Reshaping a minibinder against a DsbD N-terminal domain

The surface this binder covers is built mostly from loops. Two phenylalanines and a run of valine, cysteine, leucine, alanine and proline form a nonpolar patch, with acidic side chains around it. It belongs to the thiol:disulfide interchange protein DsbD N-terminal domain-containing protein of Guyparkeria sp. SB14A.

Target sequence: MAEAAETTGGPGETRDHVAVEARAVEGGAAIIVRLAIDEGFHINANPASEDFLVPTRVTALDGEIGPIDYPEGRPFRAEFARSAIDVYEGVIELRVPVTGGMPTRLLLDLQACDDEVCLAPDEVEVAVDQGGE

The starting minibinder, 92 residues long: NFNPSSKVSIPLIKLDELSPEEREEMLRVRDEIIEIVEESSSLDEIIERVEELAEKYPDIEITVRERKDENALNLFIQRKSNKPVQIMMAVN

Co-folded model of the target and the binder:
Amino acid sequence: MAEAAETTGGPGETRDHVAVEARAVEGGAAIIVRLAIDEGFHINANPASEDFLVPTRVTALDGEIGPIDYPEGRPFRAEFARSAIDVYEGVIELRVPVTGGMPTRLLLDLQACDDEVCLAPDEVEVAVDQGGE
Amino acid sequence: NFNPSSKVSIPLIKLDELSPEEREEMLRVRDEIIEIVEESSSLDEIIERVEELAEKYPDIEITVRERKDENALNLFIQRKSNKPVQIMMAVN
Repeated sequence: MAEAAETTGGPGETRDHVAVEARAVEGGAAIIVRLAIDEGFHINANPASEDFLVPTRVTALDGEIGPIDYPEGRPFRAEFARSAIDVYEGVIELRVPVTGGMPTRLLLDLQACDDEVCLAPDEVEVAVDQGGE
Repeated sequence: NFNPSSKVSIPLIKLDELSPEEREEMLRVRDEIIEIVEESSSLDEIIERVEELAEKYPDIEITVRERKDENALNLFIQRKSNKPVQIMMAVN
């Protein structure tokens, strides 16, 4: 018997709702990470607004990167939180400074939620496209 | 000193959409994790005991995220049927 499909039949996993690309820019001084978040979903800003939420975070699997200035999130009132939480929706870009060797792969820590529920956090590995520097 | 109660928030999400047996099982897991947190001396100990606990519950998945630089642990408990997370926990 199929359950109602509102949250479980459609959503799947966090990684299913965030498309991630990474490309070298500024002659290799930085990487732009582009996150395209499915309509109806959001991910947590960095820093996250509640201790039980996983913030959006980028780490390098190789090479060396510097501190990331994460964009300001937008307040969102979730049913599971007592106060508004800061989120990212739609398309956002993160600028990742490169402070040593250029990474070939980055790891993104993400957690997607909709208006009512959250999915488990996911770790998404992305290759850095260096072709168009 | 480790103080598990001061920052622990345990949102429960749509548990009433589960069968009574499933809901009771989720709440038992929550209570066992709270007990593990209260008894443990370190985040590493909590992780080890939570992983052991998960072996007792074949229909439940527990996702662990350690934030080492913040001395914090996040736990996410869900049925393995790939439904949304039903319980979120933060420790320290």

Nothing here is measured experimentally; all structures and binding effects are computational predictions.

At the start, the binder's first strand lays P11 and I13 against target F52 and F80, respectively. The second brings T63 and R65 to target P121, the third supplies N74 and F76, and the fourth supplies M88 and A90. Each step makes one or two replacements in the incumbent, the best design so far, and these are carried forward only if predicted binding improves.

The first step is K83Y, in a binder loop where the lysine only grazes target T8. Of the two, the incumbent and the K83Y variant, neither is predicted to be the better binder, so the lysine stays. The tyrosine finds no lasting partner, which suggests that an aromatic ring has little to rest on here.

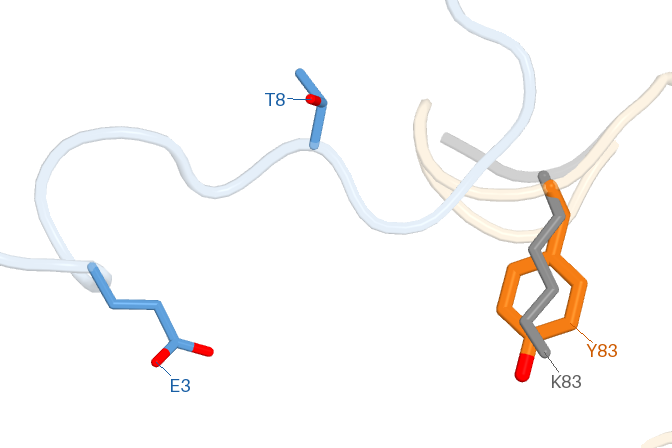
K83Y near target E3 and T8, with the old side chain gray, the new one orange and target residues blue. Dashes in these pictures mark polar contacts in a single prediction; some don't hold up in repeat predictions, and the text doesn't count them.

Next comes A90K, on the fourth strand, where alanine rests against target D51 and F52. For the complex, this is predicted to be an affinity-reducing change. The lysine touches target D51 without forming a salt bridge and loses F52, while binder M88 loses target L53. A long side chain probably crowds this spot, despite the opposite charge nearby.

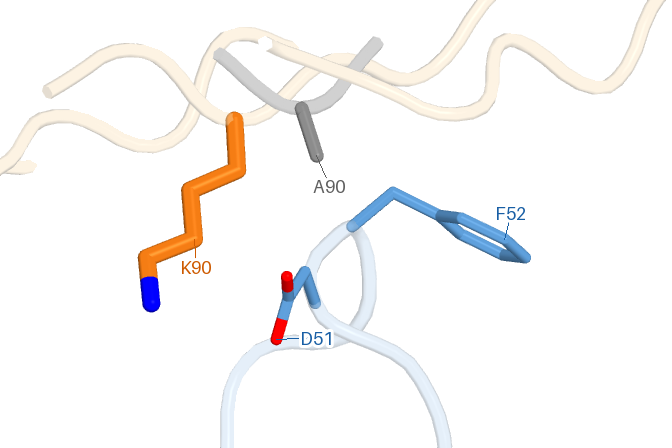
A90K beside target D51 and F52.

K14F and M88L come together. The loop lysine touches target V117 and forms a salt bridge with E116, while the methionine contacts target F52, L53, F80 and C118. If both are made, the binder is expected to bind about equally well, so neither is kept. F14 lies against target F80 and V117, and L88 retains only F52. Binder L12 gains both target phenylalanines, while binder P11 and T63 lose their contacts. New nonpolar packing may offset the losses.

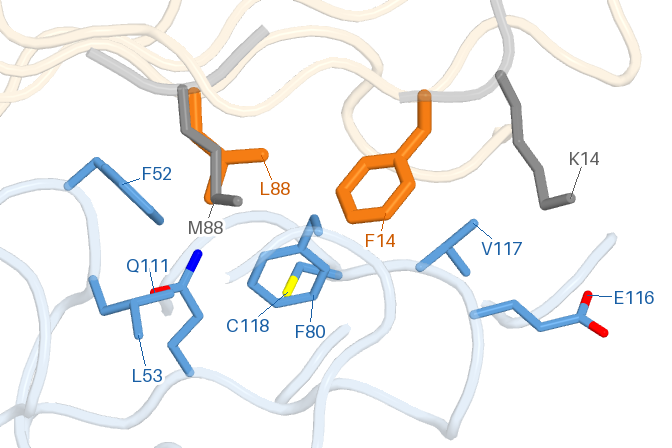
K14F and M88L with target F52, L53, F80, E116, V117 and C118.

K7R changes a loop residue with no lasting contact, and F76W enlarges the third-strand ring that sits on target V54 and P121. Compared with the incumbent, the pair produces looser predicted binding. R7 remains unengaged. The tryptophan meets target L119, A120 and P121 but not V54, and binder M88 loses target L53. The larger ring may fit poorly, though its effect is not isolated.

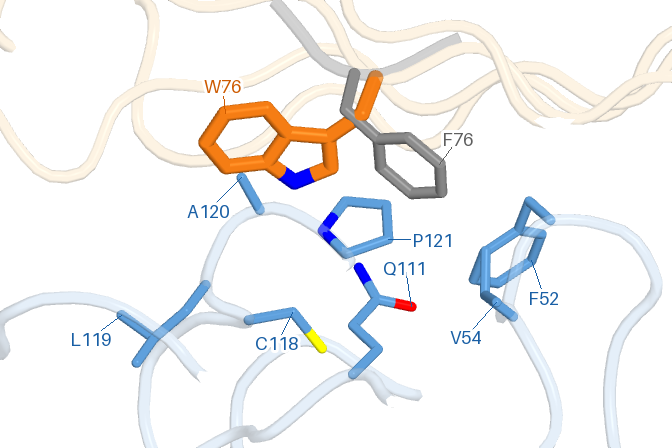
F76W among target V54, L119, A120 and P121.

The binder is next changed by P11F and F76M, where the proline touches target F52 and the phenylalanine touches target V54 and P121. What follows for predicted binding is a large impairment. The variant cannot be placed reliably on the target, so contacts offer no explanation. Added bulk at one position or the lost ring at the other could be responsible.

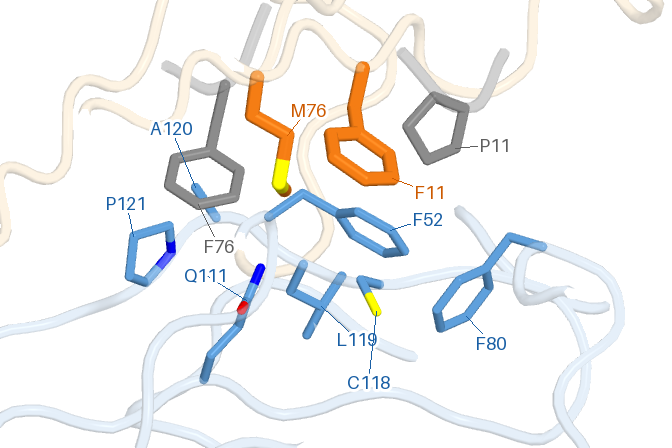
P11F and F76M laid onto the earlier design's pose, near target F52, F80 and P121.

P11M replaces that same proline against target F52, and K83P replaces the loop lysine that brushes target T8. Between incumbent and variant, the better predicted binder is the variant, which becomes the incumbent. M11 reaches both target F52 and F80, while P83 makes no steady contact. A flexible nonpolar side chain may suit the aromatic patch, and proline may stiffen the loop, but the credit cannot be divided.

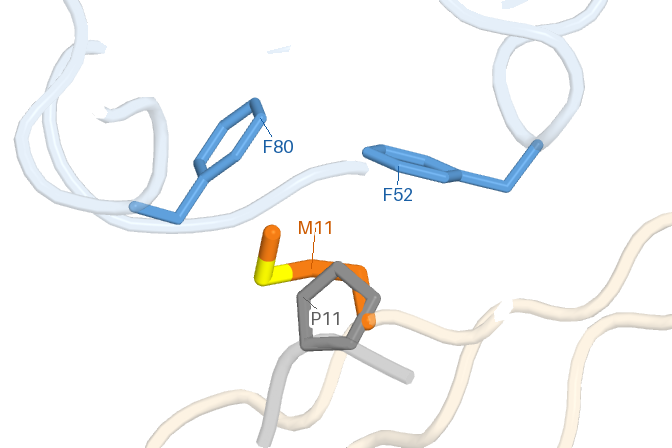
P11M beside target F52 and F80.

K14R keeps the positive charge of the lysine that pairs with target E116 and touches V117. In the modelled complex it is an affinity-reducing replacement. The arginine gives up both contacts and forms a salt bridge with target E79 instead. Its longer reach seems to draw it away from the patch, so even a conservative replacement can switch partners.

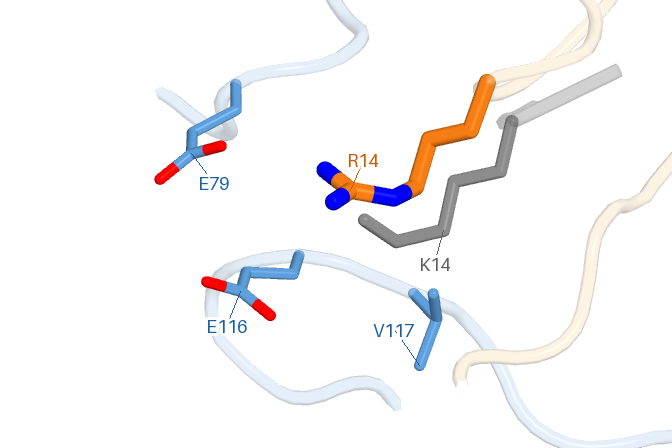
K14R with target E79, E116 and V117.

P84N alters a loop proline that skims target V117, and M88Q alters the methionine lying among target F52, L53, F80 and C118. With both made, the binder is predicted to bind worse. N84 settles against target V117, but Q88 keeps only F52. Leucine lost the same contacts in a pair with no net cost, so the penalty may reflect a polar amide in nonpolar surroundings, a lack of compensating contacts, or a looser loop.

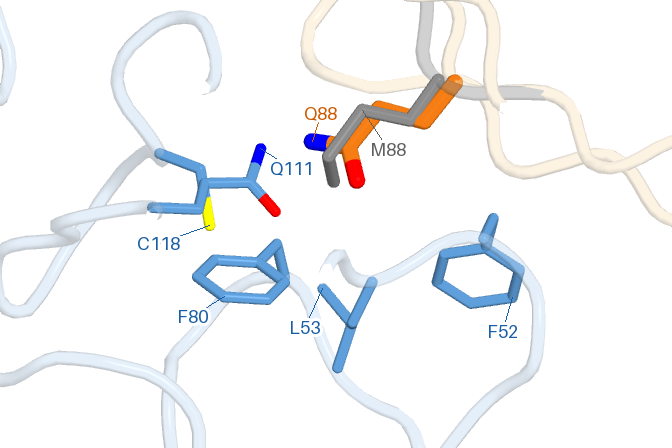
M88Q among target F52, L53, F80 and C118.

A90G removes the methyl group that rests on target D51 and F52. Set against the incumbent, it produces tighter predicted binding and is carried forward. The glycine hardly touches either residue, but binder S9 now meets target D51 and binder R67 meets target R57, while binder K14 stops packing against target E116. Less bulk probably lets the surfaces settle together, which also fits the result with lysine here.

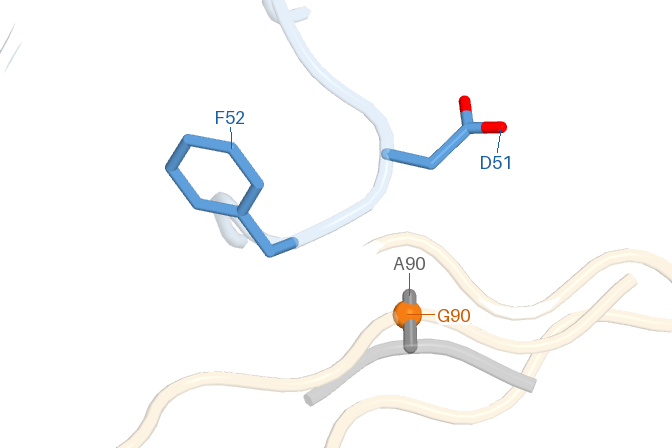
A90G beside target D51 and F52.

The binder now takes K14E, at the loop position touching target V117, and M89S, at a fourth-strand position grazing target F52. The predicted consequence is severely impaired binding, and no dependable bound arrangement emerges. Glutamate might be repelled by target E116, or losing the methionine might weaken the binder's own fold.

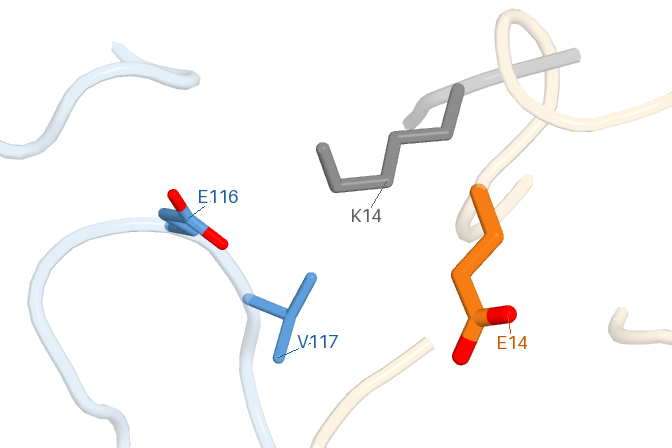
K14E laid onto the earlier design's pose, near target E116 and V117.

E70M replaces a loop glutamate paired with target R57, and N92D replaces the terminal asparagine, which lightly touches target D51. Of the two designs, the incumbent is the better predicted binder. M70 has no steady contact, D92 puts a negative charge near target D51, and binder S9 loses that same aspartate. Both charge changes plausibly hurt, even though binder P84 gains target V117 and binder R67 no longer holds its charge close to target R57.

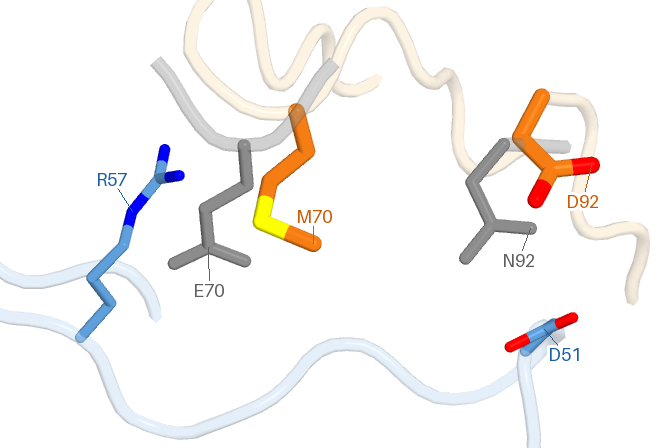
E70M and N92D with target R57 and D51.

V64I changes a second-strand residue with no regular target contact, and F76L changes the ring that now lies along target C118, L119, A120 and P121. The pair is computed to be strongly affinity-reducing. I64 stays unengaged, and L76 keeps only target A120 and P121, although binder T63 gains target A120. Leucine probably covers this stretch less well than a flat ring, but an effect of I64 on the fold is also possible.

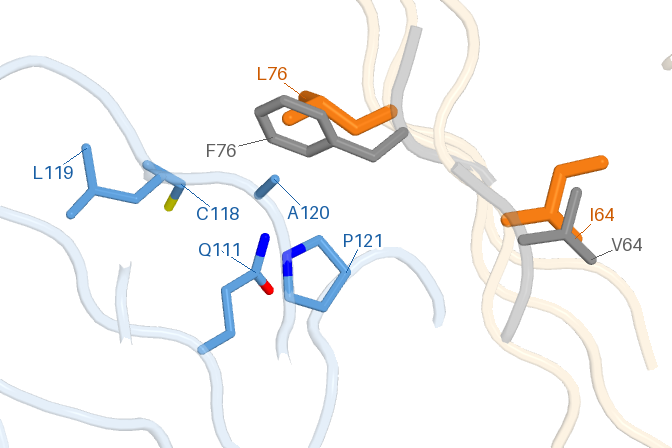
V64I and F76L with target C118, L119, A120 and P121.

M11A shortens the first-strand methionine spanning target F52 and F80. If it is made, the binder is expected to bind about as well as before, and the methionine stays. Alanine keeps target F52 and loses F80, so that extra contact appears dispensable. The earlier gain may owe more to removing proline from the strand, or to K83P.

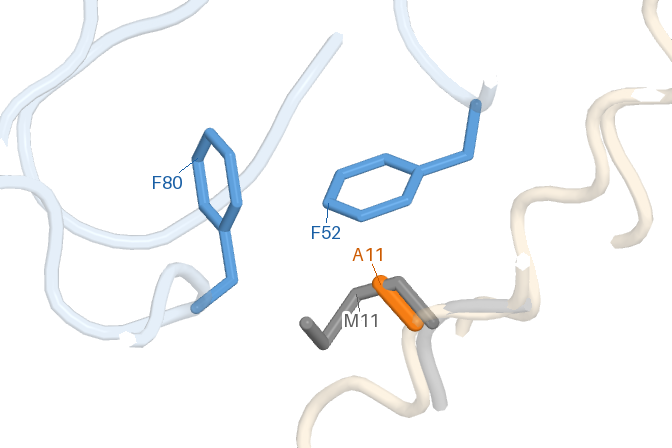
M11A beside target F52 and F80.

S9T adds a methyl group to the first-strand serine touching target D51, and N71G removes a third-strand side chain with no steady partner. Relative to the incumbent, they produce equivalent predicted binding and are not kept. Threonine holds the same contact and glycine adds none, so the target probably sees much the same surface.

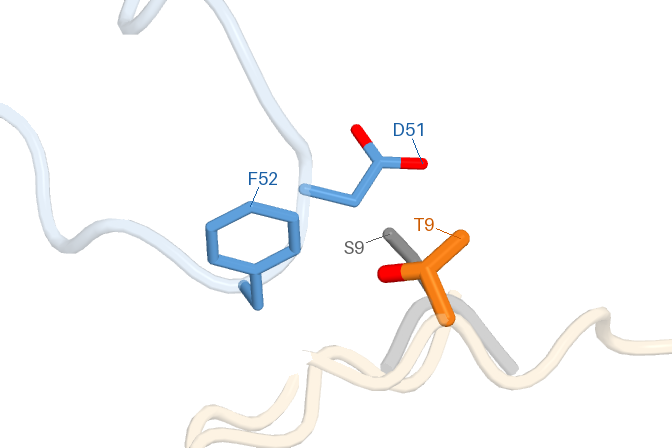
S9T near target D51 and F52.

The binder is then changed by F76L and Q86M. The phenylalanine covers target C118 through P121, and the fourth-strand glutamine touches target C118 and hydrogen-bonds to its backbone. What follows is a large predicted loss of binding, with no trustworthy placement of the variant. Methionine's side chain cannot supply that hydrogen bond, which may compound the loss of the ring.

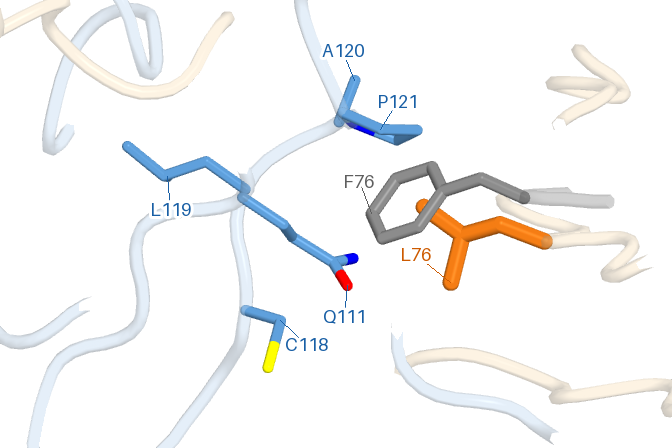
F76L laid onto the earlier design's pose, along target C118 through P121.

I13L alters the first-strand isoleucine resting on target F80 and V117, and F76L again alters the ring along target C118 through P121. Of variant and incumbent, the incumbent is by far the better predicted binder. The variant's position is too uncertain for contacts to be read. Three different pairs containing F76L have now fared very poorly, which points to that replacement without testing it alone.

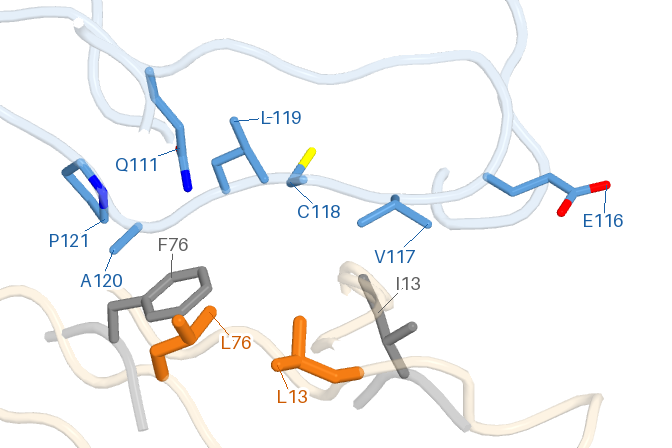
I13L and F76L with target V117, C118, L119, A120 and P121.

R65Q comes with N71G. The second-strand arginine touches target P121 and E123 and hydrogen-bonds to the P121 backbone, while the asparagine has no lasting contact. For the complex, the pair is predicted to be affinity-enhancing, and both enter the incumbent. Q65 lies against target V54 and P121 and hydrogen-bonds to D109, and binder T63 gains target A120. G71 remains unengaged and was earlier part of a neutral pair, so a snugger fit of the shorter glutamine is the likelier cause.

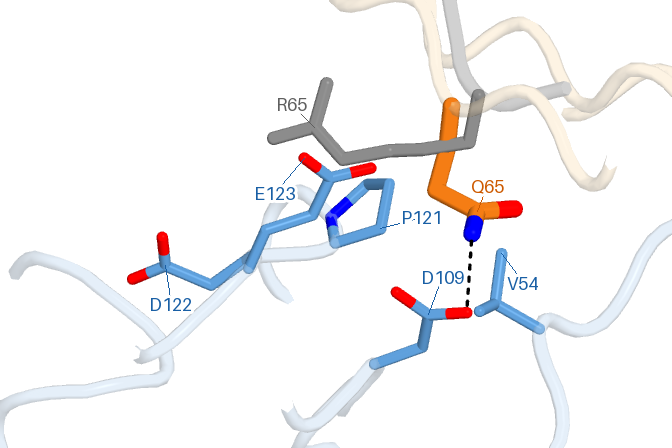
R65Q among target V54, D109, P121 and E123.

F76Y adds a hydroxyl to the ring on target C118 through P121, and G90S adds a side chain where glycine skims target D51 and F52. If both are made, the binder is predicted to bind far worse. The binder shifts, with Y76 touching target F52, V54 and P121 and hydrogen-bonding to the F52 backbone, and S90 only brushing target D51. Binder loops gain contacts, but binder S9, M11 and Q65 lose target D51, F80 and D109, respectively. Either addition may push the surfaces out of register.

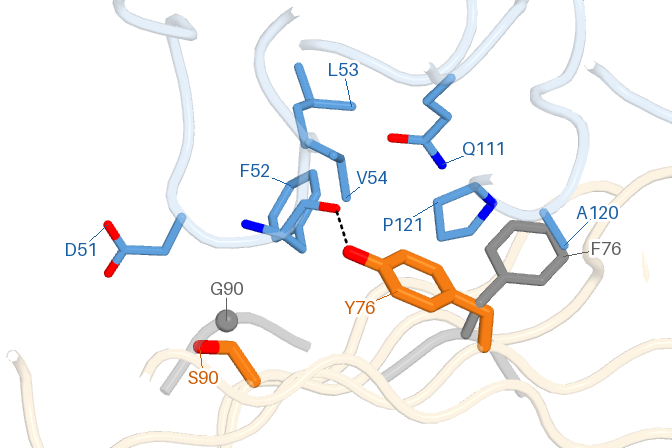
F76Y and G90S with target D51, F52, V54 and P121.

I13V trims the isoleucine on target F80, and E70M replaces the glutamate that forms a salt bridge with target R57. Compared with the incumbent, they produce looser predicted binding. V13 still reaches target F80, but M70 only grazes target R57, and binder Q65 loses target V54. The missing salt bridge is a likely cause, since both pairs containing E70M fall behind.

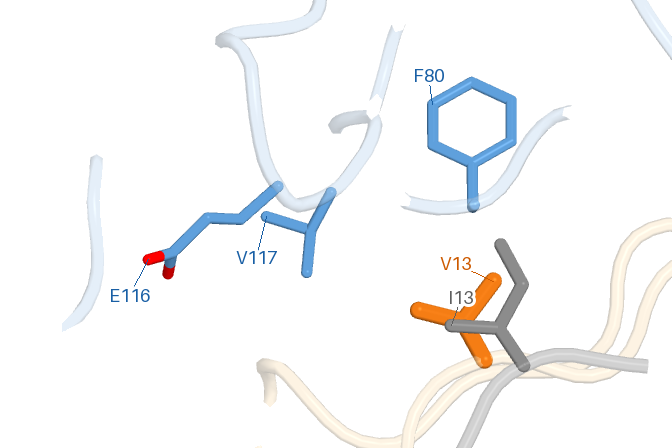
I13V near target F80, E116 and V117.

The best design overall carries P11M, R65Q, N71G, K83P and A90G. It is predicted to bind far better than the start, with a confidently modelled interface.

Its sequence: NFNPSSKVSIMLIKLDELSPEEREEMLRVRDEIIEIVEESSSLDEIIERVEELAEKYPDIEITVQERKDEGALNLFIQRKSNPPVQIMMGVN

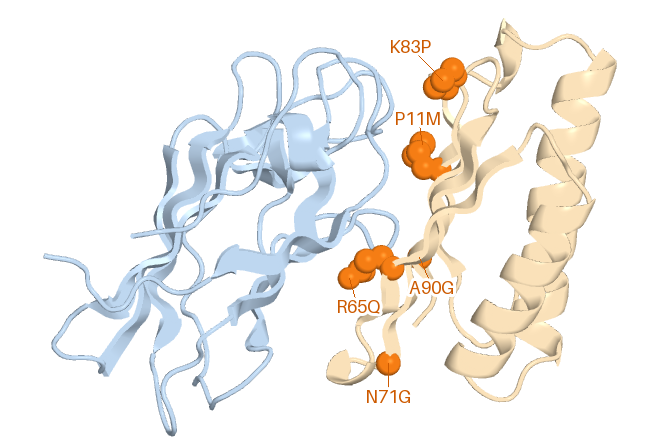
The whole final complex, with the target pale blue, the binder pale orange and side chains that differ from the start as orange spheres.

Against this target, the predictions favor a nonpolar center with closely fitted side chains. That means phenylalanine at binder position 76 along target C118 through P121, a nonpolar residue such as methionine at 88 against target F52 and its neighbors, and isoleucine at 13 on target F80. Binder position 11 accepts methionine or alanine, while 90 does best as glycine. Around this center, the favored design uses polar partners: binder Q65 for target D109, binder N74 and Q86 for the target backbone, and binder D69 and E70 for target R57.

The predictions disfavor bulk at binder position 90 and arginine at 14. On the less certain evidence of paired replacements, they also argue against a polar residue at 88, acids near target D51 or E116, and losing the charge at binder position 70. Above all, they favor keeping binder F76, since every variant that replaces it, whether with a larger, smaller or more polar side chain, is predicted to bind worse.